# Edit by edit: a minibinder against a cyanobacterial Smc protein

The starting design was an 87-residue helical minibinder that lay against its target mainly through its first two helices. The target was a sequence, possibly a single domain, from the chromosome partition protein Smc of Cyanophyceae.

Target sequence: MQDADMFILPSYYENFGIAVAEAMATGTPVIISEGVYIWPDVKNYDAGWVTTLDVDALTQAIETAILSPEIREERGKNAYQLVKDKYSWSAIAQQVIEAYHNLNN

Starting binder: SEEEENRKDYNIILKFYEKLKEDFGQRIRKAREEGDEKEAKKLEEEFEEGRQNFVEALKRLSKKSERIRRVIMKFLRDNGLLPLFNQ

In silico complex, binder last:
Amino acid sequence: MQDADMFILPSYYENFGIAVAEAMATGTPVIISEGVYIWPDVKNYDAGWVTTLDVDALTQAIETAILSPEIREERGKNAYQLVKDKYSWSAIAQQVIEAYHNLNN
Amino acid sequence: SEEEENRKDYNIILKFYEKLKEDFGQRIRKAREEGDEKEAKKLEEEFEEGRQNFVEALKRLSKKSERIRRVIMKFLRDNGLLPLFNQ
């Protein structure tokens, strides 16, 4: 569990699933690409690493992930906060309610 | 311990590589299911470039320390990436 779940890897076409939310709720940061729906939230919360094809960006991302236990821990806490704020079932329900009210105006 | 640290670093590197493969694999499969062979071929070329760039990033990191170099070299052997490293 611990080593295998150190980083969550949301798939390119995976929106947001219960399994991903549960893993992030344990304080596990994500590794995603810019094609994954949640990438702007991950960037804004500093909740993980975004994979790109640029050598400099890849070097920096992998370096911080392997050489900085403090960064891994901090980004895990941020992933937890992101899930609480936006991706829990209650947070998702609140967003749907707000969207419904806006459509009725 | 150093062995535990090496195993963690190896697994992190592996997760970055797995993400690369999974993302392109899904995109290529979708393009082919839609009959878009031009897009599928373009994505295959981008994937190969991405693999080359990933190995180049690992090459740069291998210069950081002898411990990291040993981890990276083991990873490259285990995953069939040594040919790209030796280019």

The binder's first helix set Ile12 and Phe16 against a largely hydrophobic surface that included target Ile31, Ile62 and Ala65. Its second helix followed the target helix running from Val55 past Glu63. Every structure and binding outcome here was computed, and nothing was measured.

## Round 1: Phe16 to Tyr

Changing Phe16 to Tyr in the first helix was predicted to be harmful. Phenylalanine had nestled among target Ile31, Trp49, Thr51, Ala61, Ile62 and Ala65, whereas tyrosine met target Ile8, Pro10 and Leu58 instead. The added hydroxyl probably suited that greasy pocket poorly.

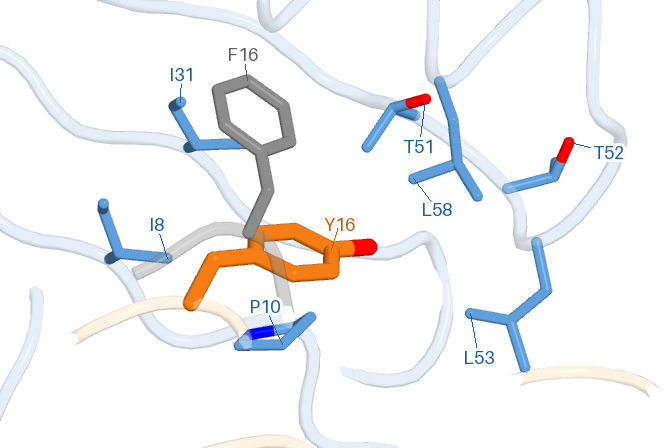
Phe16 to Tyr near target Ile8, Pro10, Ile31 and Leu58, with the old side chain gray, the new one orange and target residues blue. Only one of the repeated predictions is pictured each time, with dashes for its possible hydrogen bonds; the text goes by what most predictions agree on, which may be fewer bonds.

## Round 2: Lys19 to Leu

With Lys19 changed to Leu, predicted binding was unchanged. Leucine kept contact with target Ile31 and Ile32 but gave up the hydrogen bond to the backbone of target Pro10. New hydrogen bonds from binder Asp23 to target Ser11 may have compensated. The starting design remained the current lead.

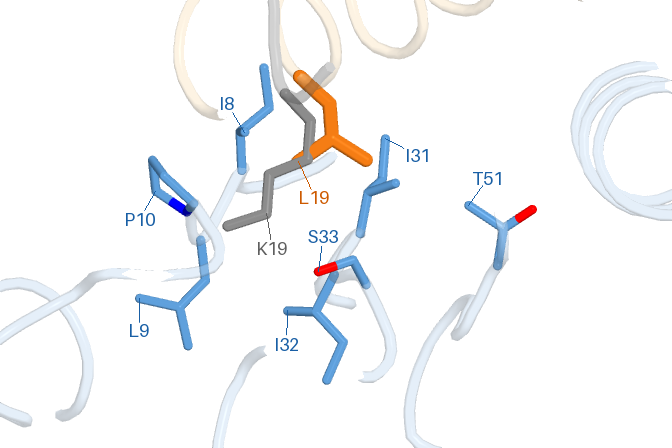
Lys19 to Leu beside target Pro10, Ile31 and Ile32.

## Round 3: Arg60 to Thr

Arg60 to Thr, in the second helix, came out behind in the prediction. Arginine had leaned on target Val55 and formed a salt bridge with target Asp56. Short, uncharged threonine reached only target Thr59, apparently a poor exchange.

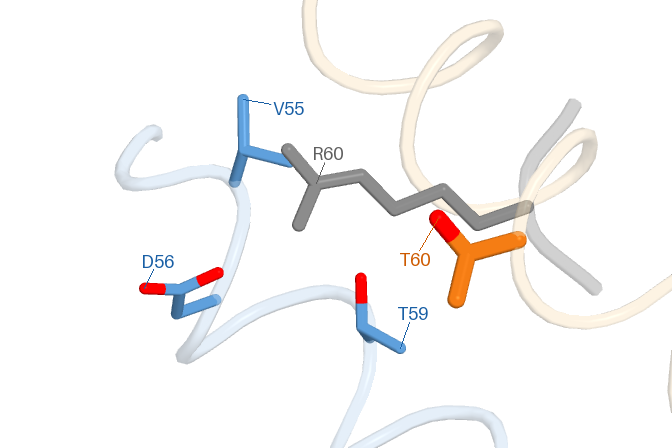
Arg60 to Thr with target Val55, Asp56 and Thr59.

## Round 4: Phe16 to Leu

Replacing Phe16 with Leu brought a large predicted loss. Of the ring's former partners, leucine retained only target Ile31 and Ile62, and the binder shifted. Hydrophobicity alone seemed insufficient without the broad, flat ring to fill the space.

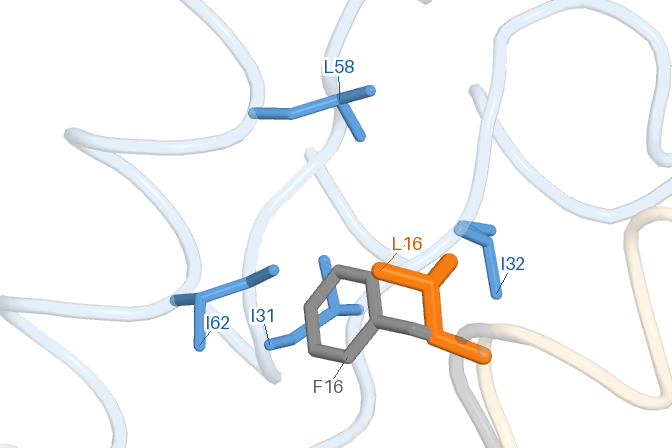
Phe16 to Leu near target Ile31 and Ile62, with the old binder laid onto the new pose.

## Round 5: Arg7 to Glu

Arg7 to Glu, early in the first helix, was predicted to be harmless. The salt bridge to target Asp3 vanished with nothing lasting in its place, suggesting that this peripheral charge pair contributed little. The edit was not kept.

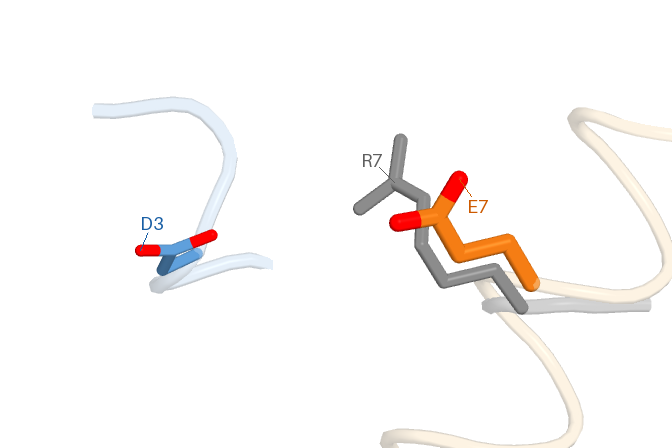
Arg7 to Glu with target Asp3.

## Round 6: Phe16 to Trp and Lys30 to Arg

Phe16 to Trp, combined with Lys30 to Arg, was disfavored by the calculation. Tryptophan reached target Ile8 and Leu58 but lost target Trp49, Thr51 and Ala65, while binder Ile12 slipped off target Ala65 and Arg72. Arg30 merely grazed target Tyr13. An oversized ring is a plausible cause, though neither edit was tested alone.

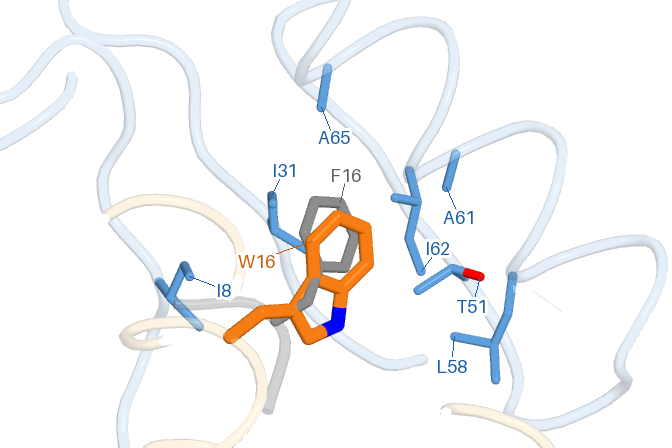
Phe16 to Trp among target Ile8, Ile31, Leu58, Ala61 and Ile62.

## Round 7: Ile13 to Ala and Leu20 to Ile

Together, Ile13 to Ala and Leu20 to Ile sharply reduced predicted binding, and the binder could not be placed reliably. Ile13 had only brushed target Ile62 and Ile66, and Leu20 target Leu53. Such light contacts do not explain the result; these residues may have supported the binder's own fold.

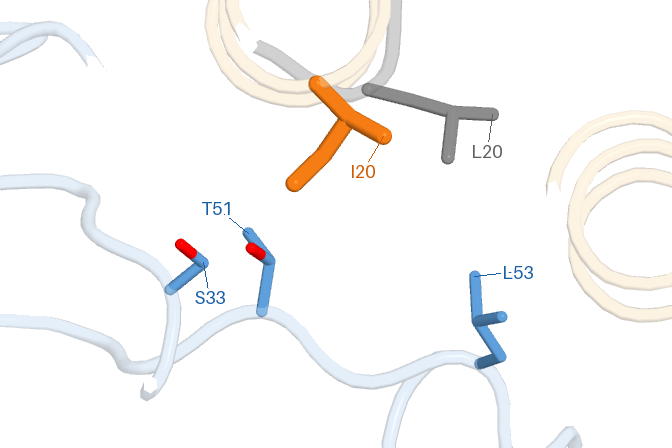
Leu20 to Ile near target Ser33, Thr51 and Leu53, with the variant laid onto the earlier design's pose.

## Round 8: Asp23 to Tyr

The edit from Asp23 to Tyr was a predicted loss. Aspartate had touched target Tyr12 and hydrogen-bonded to target Ser33. Tyrosine rested against that serine without the bond, so a compact polar group seemed the better fit.

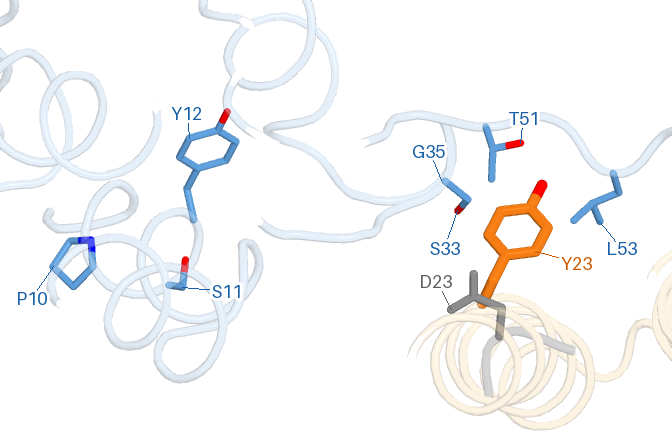
Asp23 to Tyr beside target Tyr12 and Ser33.

## Round 9: Glu56 to Tyr and Arg60 to Gln

Glu56 to Tyr with Arg60 to Gln came out far behind in the prediction, leaving no dependable binding position. Both original residues had contacted target Val55. Glutamine lacks the charge that paired with target Asp56, which would fit round 3, but the tyrosine could also have contributed.

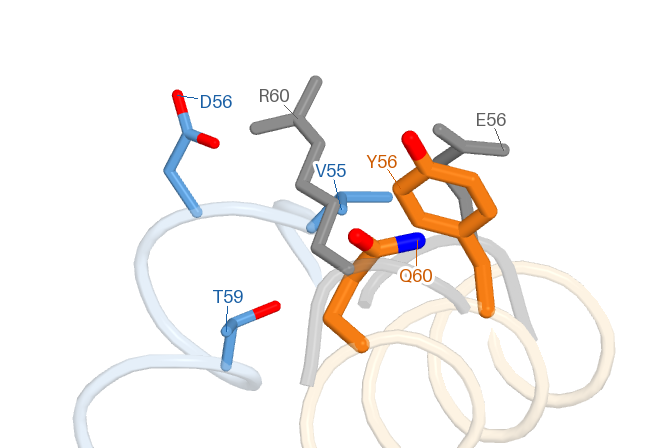
Arg60 to Gln and Glu56 to Tyr with target Val55, Asp56 and Thr59.

## Round 10: Lys19 to Gly

Changing Lys19 to Gly improved predicted binding, and this variant became the current lead. Glycine gave up the lysine's contacts and only skimmed target Ala19 and Val20, but the binder moved. Binder Ile12 gained target Ile31, and binder Lys15 gained target Ala19 and a salt bridge to target Glu22. Meanwhile, Ile12 left target Ile66, and binder Phe16 left target Thr51 and Ala61. Removing the side chain probably allowed a seating that both lysine and leucine had blocked.

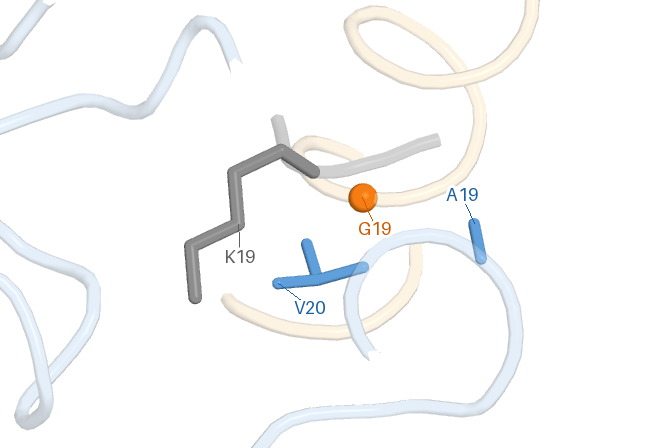
Lys19 to Gly near target Ala19 and Val20, with the old binder laid onto the new pose.

## Round 11: Ile12 to Ser

On the new lead, Ile12 to Ser was predicted to be harmful. Isoleucine had sat against target Ile31, Ala65 and Arg72, while serine made no persistent contact. A small polar group presumably left this mostly nonpolar patch uncovered.

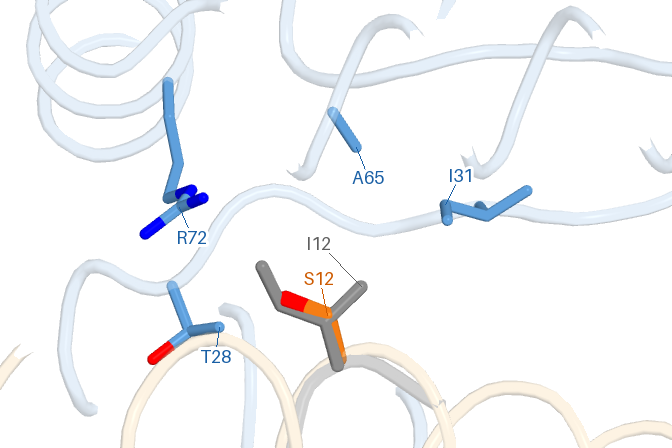
Ile12 to Ser with target Ile31, Ala65 and Arg72.

## Round 12: Ile12 to Val

Ile12 to Val came out level in the prediction and was not adopted. Valine lost target Ala65 and Arg72 yet held target Ile31. Set beside serine, this suggested that hydrophobic contact with Ile31 was the position's main contribution.

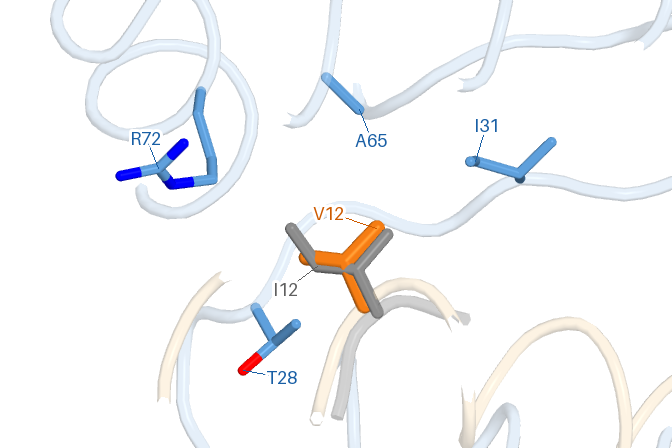
Ile12 to Val with target Ile31, Ala65 and Arg72.

## Round 13: Leu20 to Asn and Leu61 to Tyr

The calculation strongly disfavored Leu20 to Asn paired with Leu61 to Tyr, and gave no trustworthy placement. Leu20 had covered target Leu53, and Leu61 had lain along target Thr59, Ile62 and Glu63. Added polarity at the first site or bulk at the second could have disrupted packing.

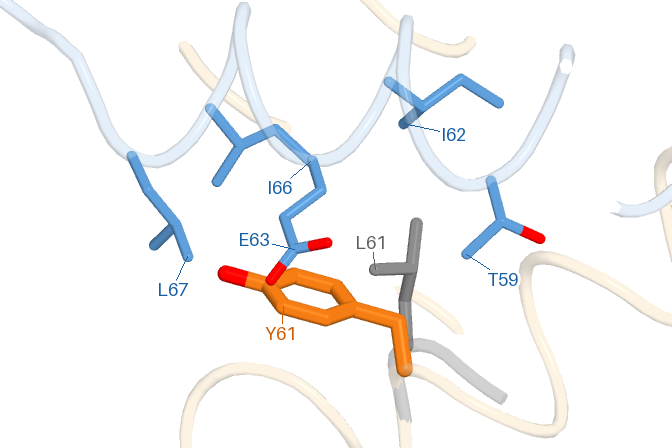
Leu61 to Tyr near target Thr59, Ile62 and Glu63, with the variant laid onto the earlier design's pose.

## Round 14: Lys38 to Glu

Lys38 to Glu left predicted binding unchanged. Neither side chain at this second-helix position engaged the target steadily, which probably explains why reversing the charge mattered little. The current lead kept its lysine.

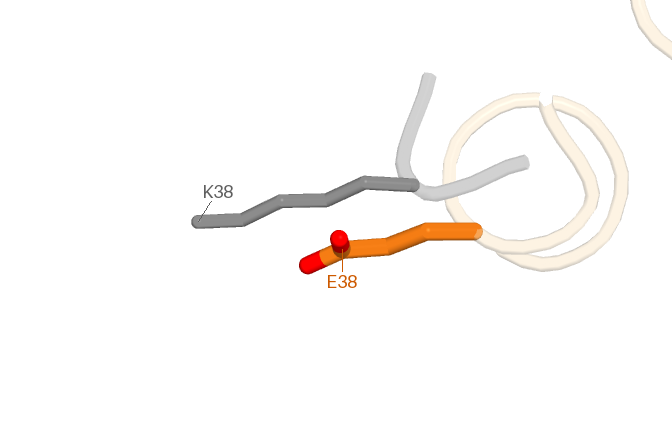
Lys38 to Glu, with no target residue close enough to draw.

## Round 15: Glu22 to Arg

Predicted binding was reduced when binder Glu22 became Arg. Glutamate had touched target Gly17 and accepted hydrogen bonds from the backbone of target Ile18 and Ala19. Those amides lie at the start of a helix, a natural site for a negative charge, and arginine's positive group cannot accept such bonds. It only grazed target Ala19, and binder Lys15 also lost its salt bridge.

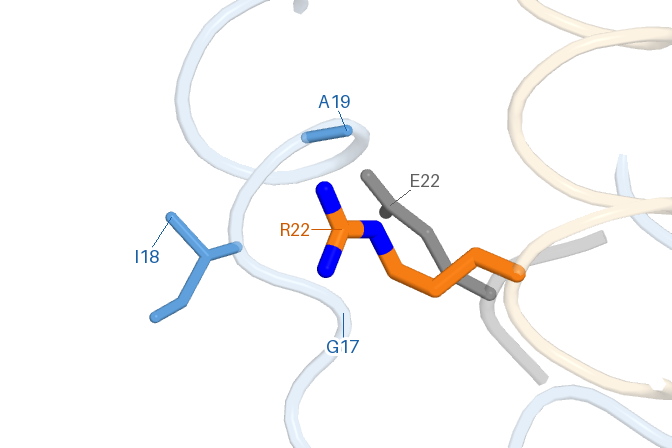
Glu22 to Arg beside target Gly17, Ile18 and Ala19.

## Round 16: Lys15 to Val

Lys15 to Val was a predicted gain and joined Gly19 in the current lead. Lysine had contacted target Ala19 and Ala23 and paired with target Glu22. Valine instead fitted against target Val20 and Ala23. Compact hydrophobic packing on this helix face apparently outweighed the salt bridge.

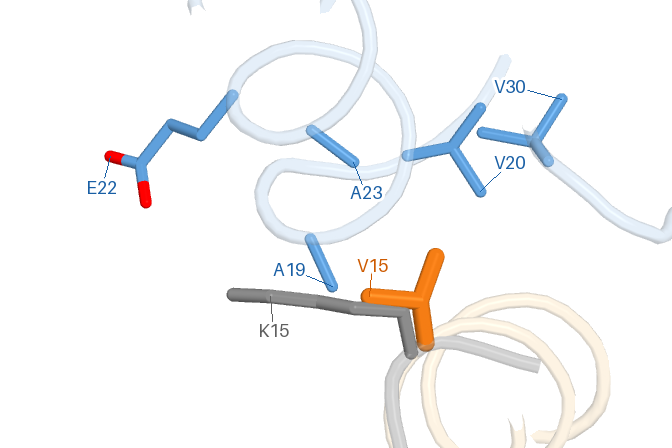
Lys15 to Val with target Ala19, Val20, Glu22 and Ala23.

## Round 17: Glu37 to Leu

Swapping Glu37 for Leu was predicted to be harmless. This second-helix position had no stable target contact before or after, so the added hydrophobic surface seemingly had nothing to cover. It was not carried forward.

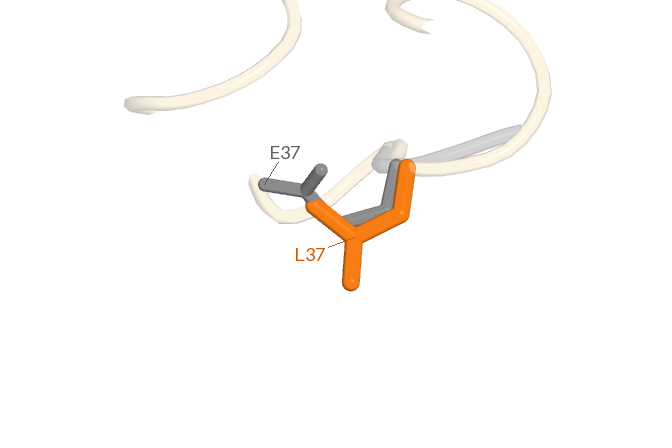
Glu37 to Leu, with no target residue within drawing range.

## Round 18: Asn11 to Lys and Ile12 to Leu

Asn11 to Lys and Ile12 to Leu were jointly favored by the calculation, and both entered the current lead. Where asparagine had hardly reached target Thr28, the longer lysine hydrogen-bonded to it and also lay against target Ala23. Leucine kept target Ile31, Ala65 and Arg72 and added target Pro29. Either edit, or both, could have supplied the gain.

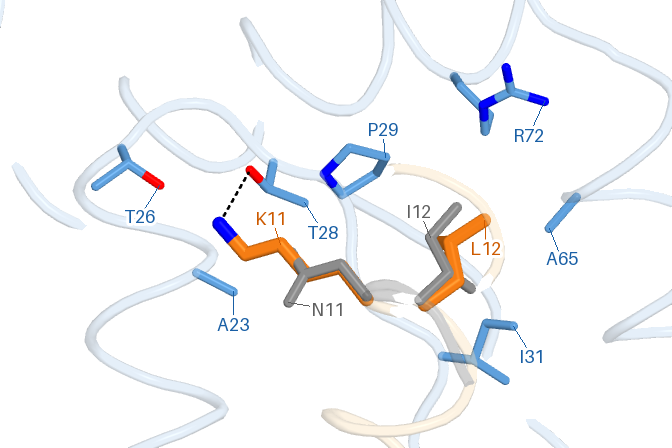
Ile12 to Leu and Asn11 to Lys near target Ala23, Thr28, Pro29 and Ile31.

## Round 19: Asp9 to Val and Asn53 to Phe

Asp9 to Val plus Asn53 to Phe made no appreciable difference to predicted binding, and neither was kept. Valine touched target Ile66, as aspartate had. Phenylalanine stayed on target Val55 but traded a hydrogen bond to the backbone of target Leu53 for contact with target Asp54, perhaps an even exchange.

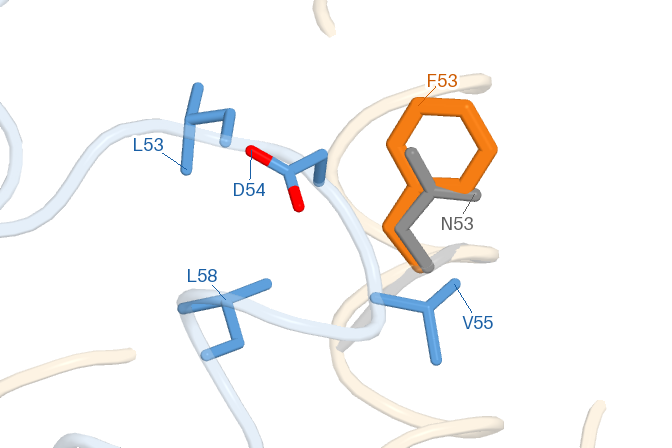
Asn53 to Phe beside target Leu53, Asp54 and Val55.

## The final design

The best design was the lead from round 18, carrying Asn11 to Lys, Ile12 to Leu, Lys15 to Val and Lys19 to Gly. It came out far ahead of the start in the prediction, with a confidently modelled interface.

Final binder: SEEEENRKDYKLILVFYEGLKEDFGQRIRKAREEGDEKEAKKLEEEFEEGRQNFVEALKRLSKKSERIRRVIMKFLRDNGLLPLFNQ

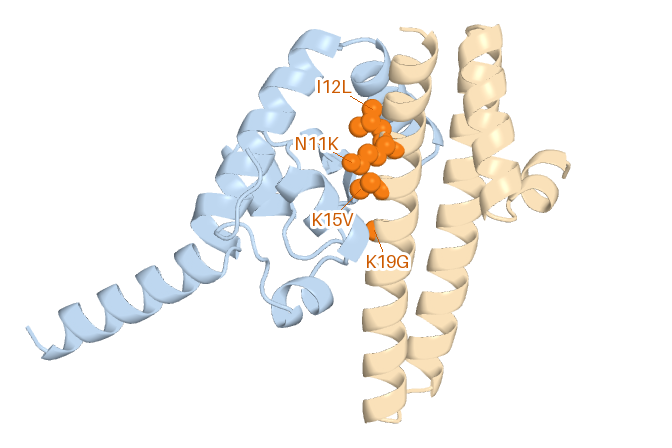
The final complex, with the target pale blue, the binder pale orange and side chains that differ from the start as orange spheres.

## What this target wants from a binder

The predictions favored a hydrophobic strip on the binder's first helix. Position 16 did best as phenylalanine, which finally lay against target Ile31, Ile32, Leu53 and Leu58. Position 12 called for an aliphatic side chain on target Ile31, and position 15 for a compact hydrophobe facing target Val20 and Ala23. Glycine at 19 appeared to make room for this arrangement.

Around that strip, the calculations favored Glu22 near target Gly17, Asp23 over tyrosine, and Arg60 paired with target Asp56. Lys11, bonded to target Thr28, was favored in combination with Leu12. Binder Leu20 and Leu61 covered target Leu53 and Ile62, respectively.

The predictions argued against tyrosine or leucine at 16, serine at 12, arginine at 22 and removing the charge at 60. Tryptophan at 16 and edits at 13, 20, 56 and 61 also warranted caution, although these were tested only in pairs. Edits at 7, 37 and 38 offered no predicted benefit.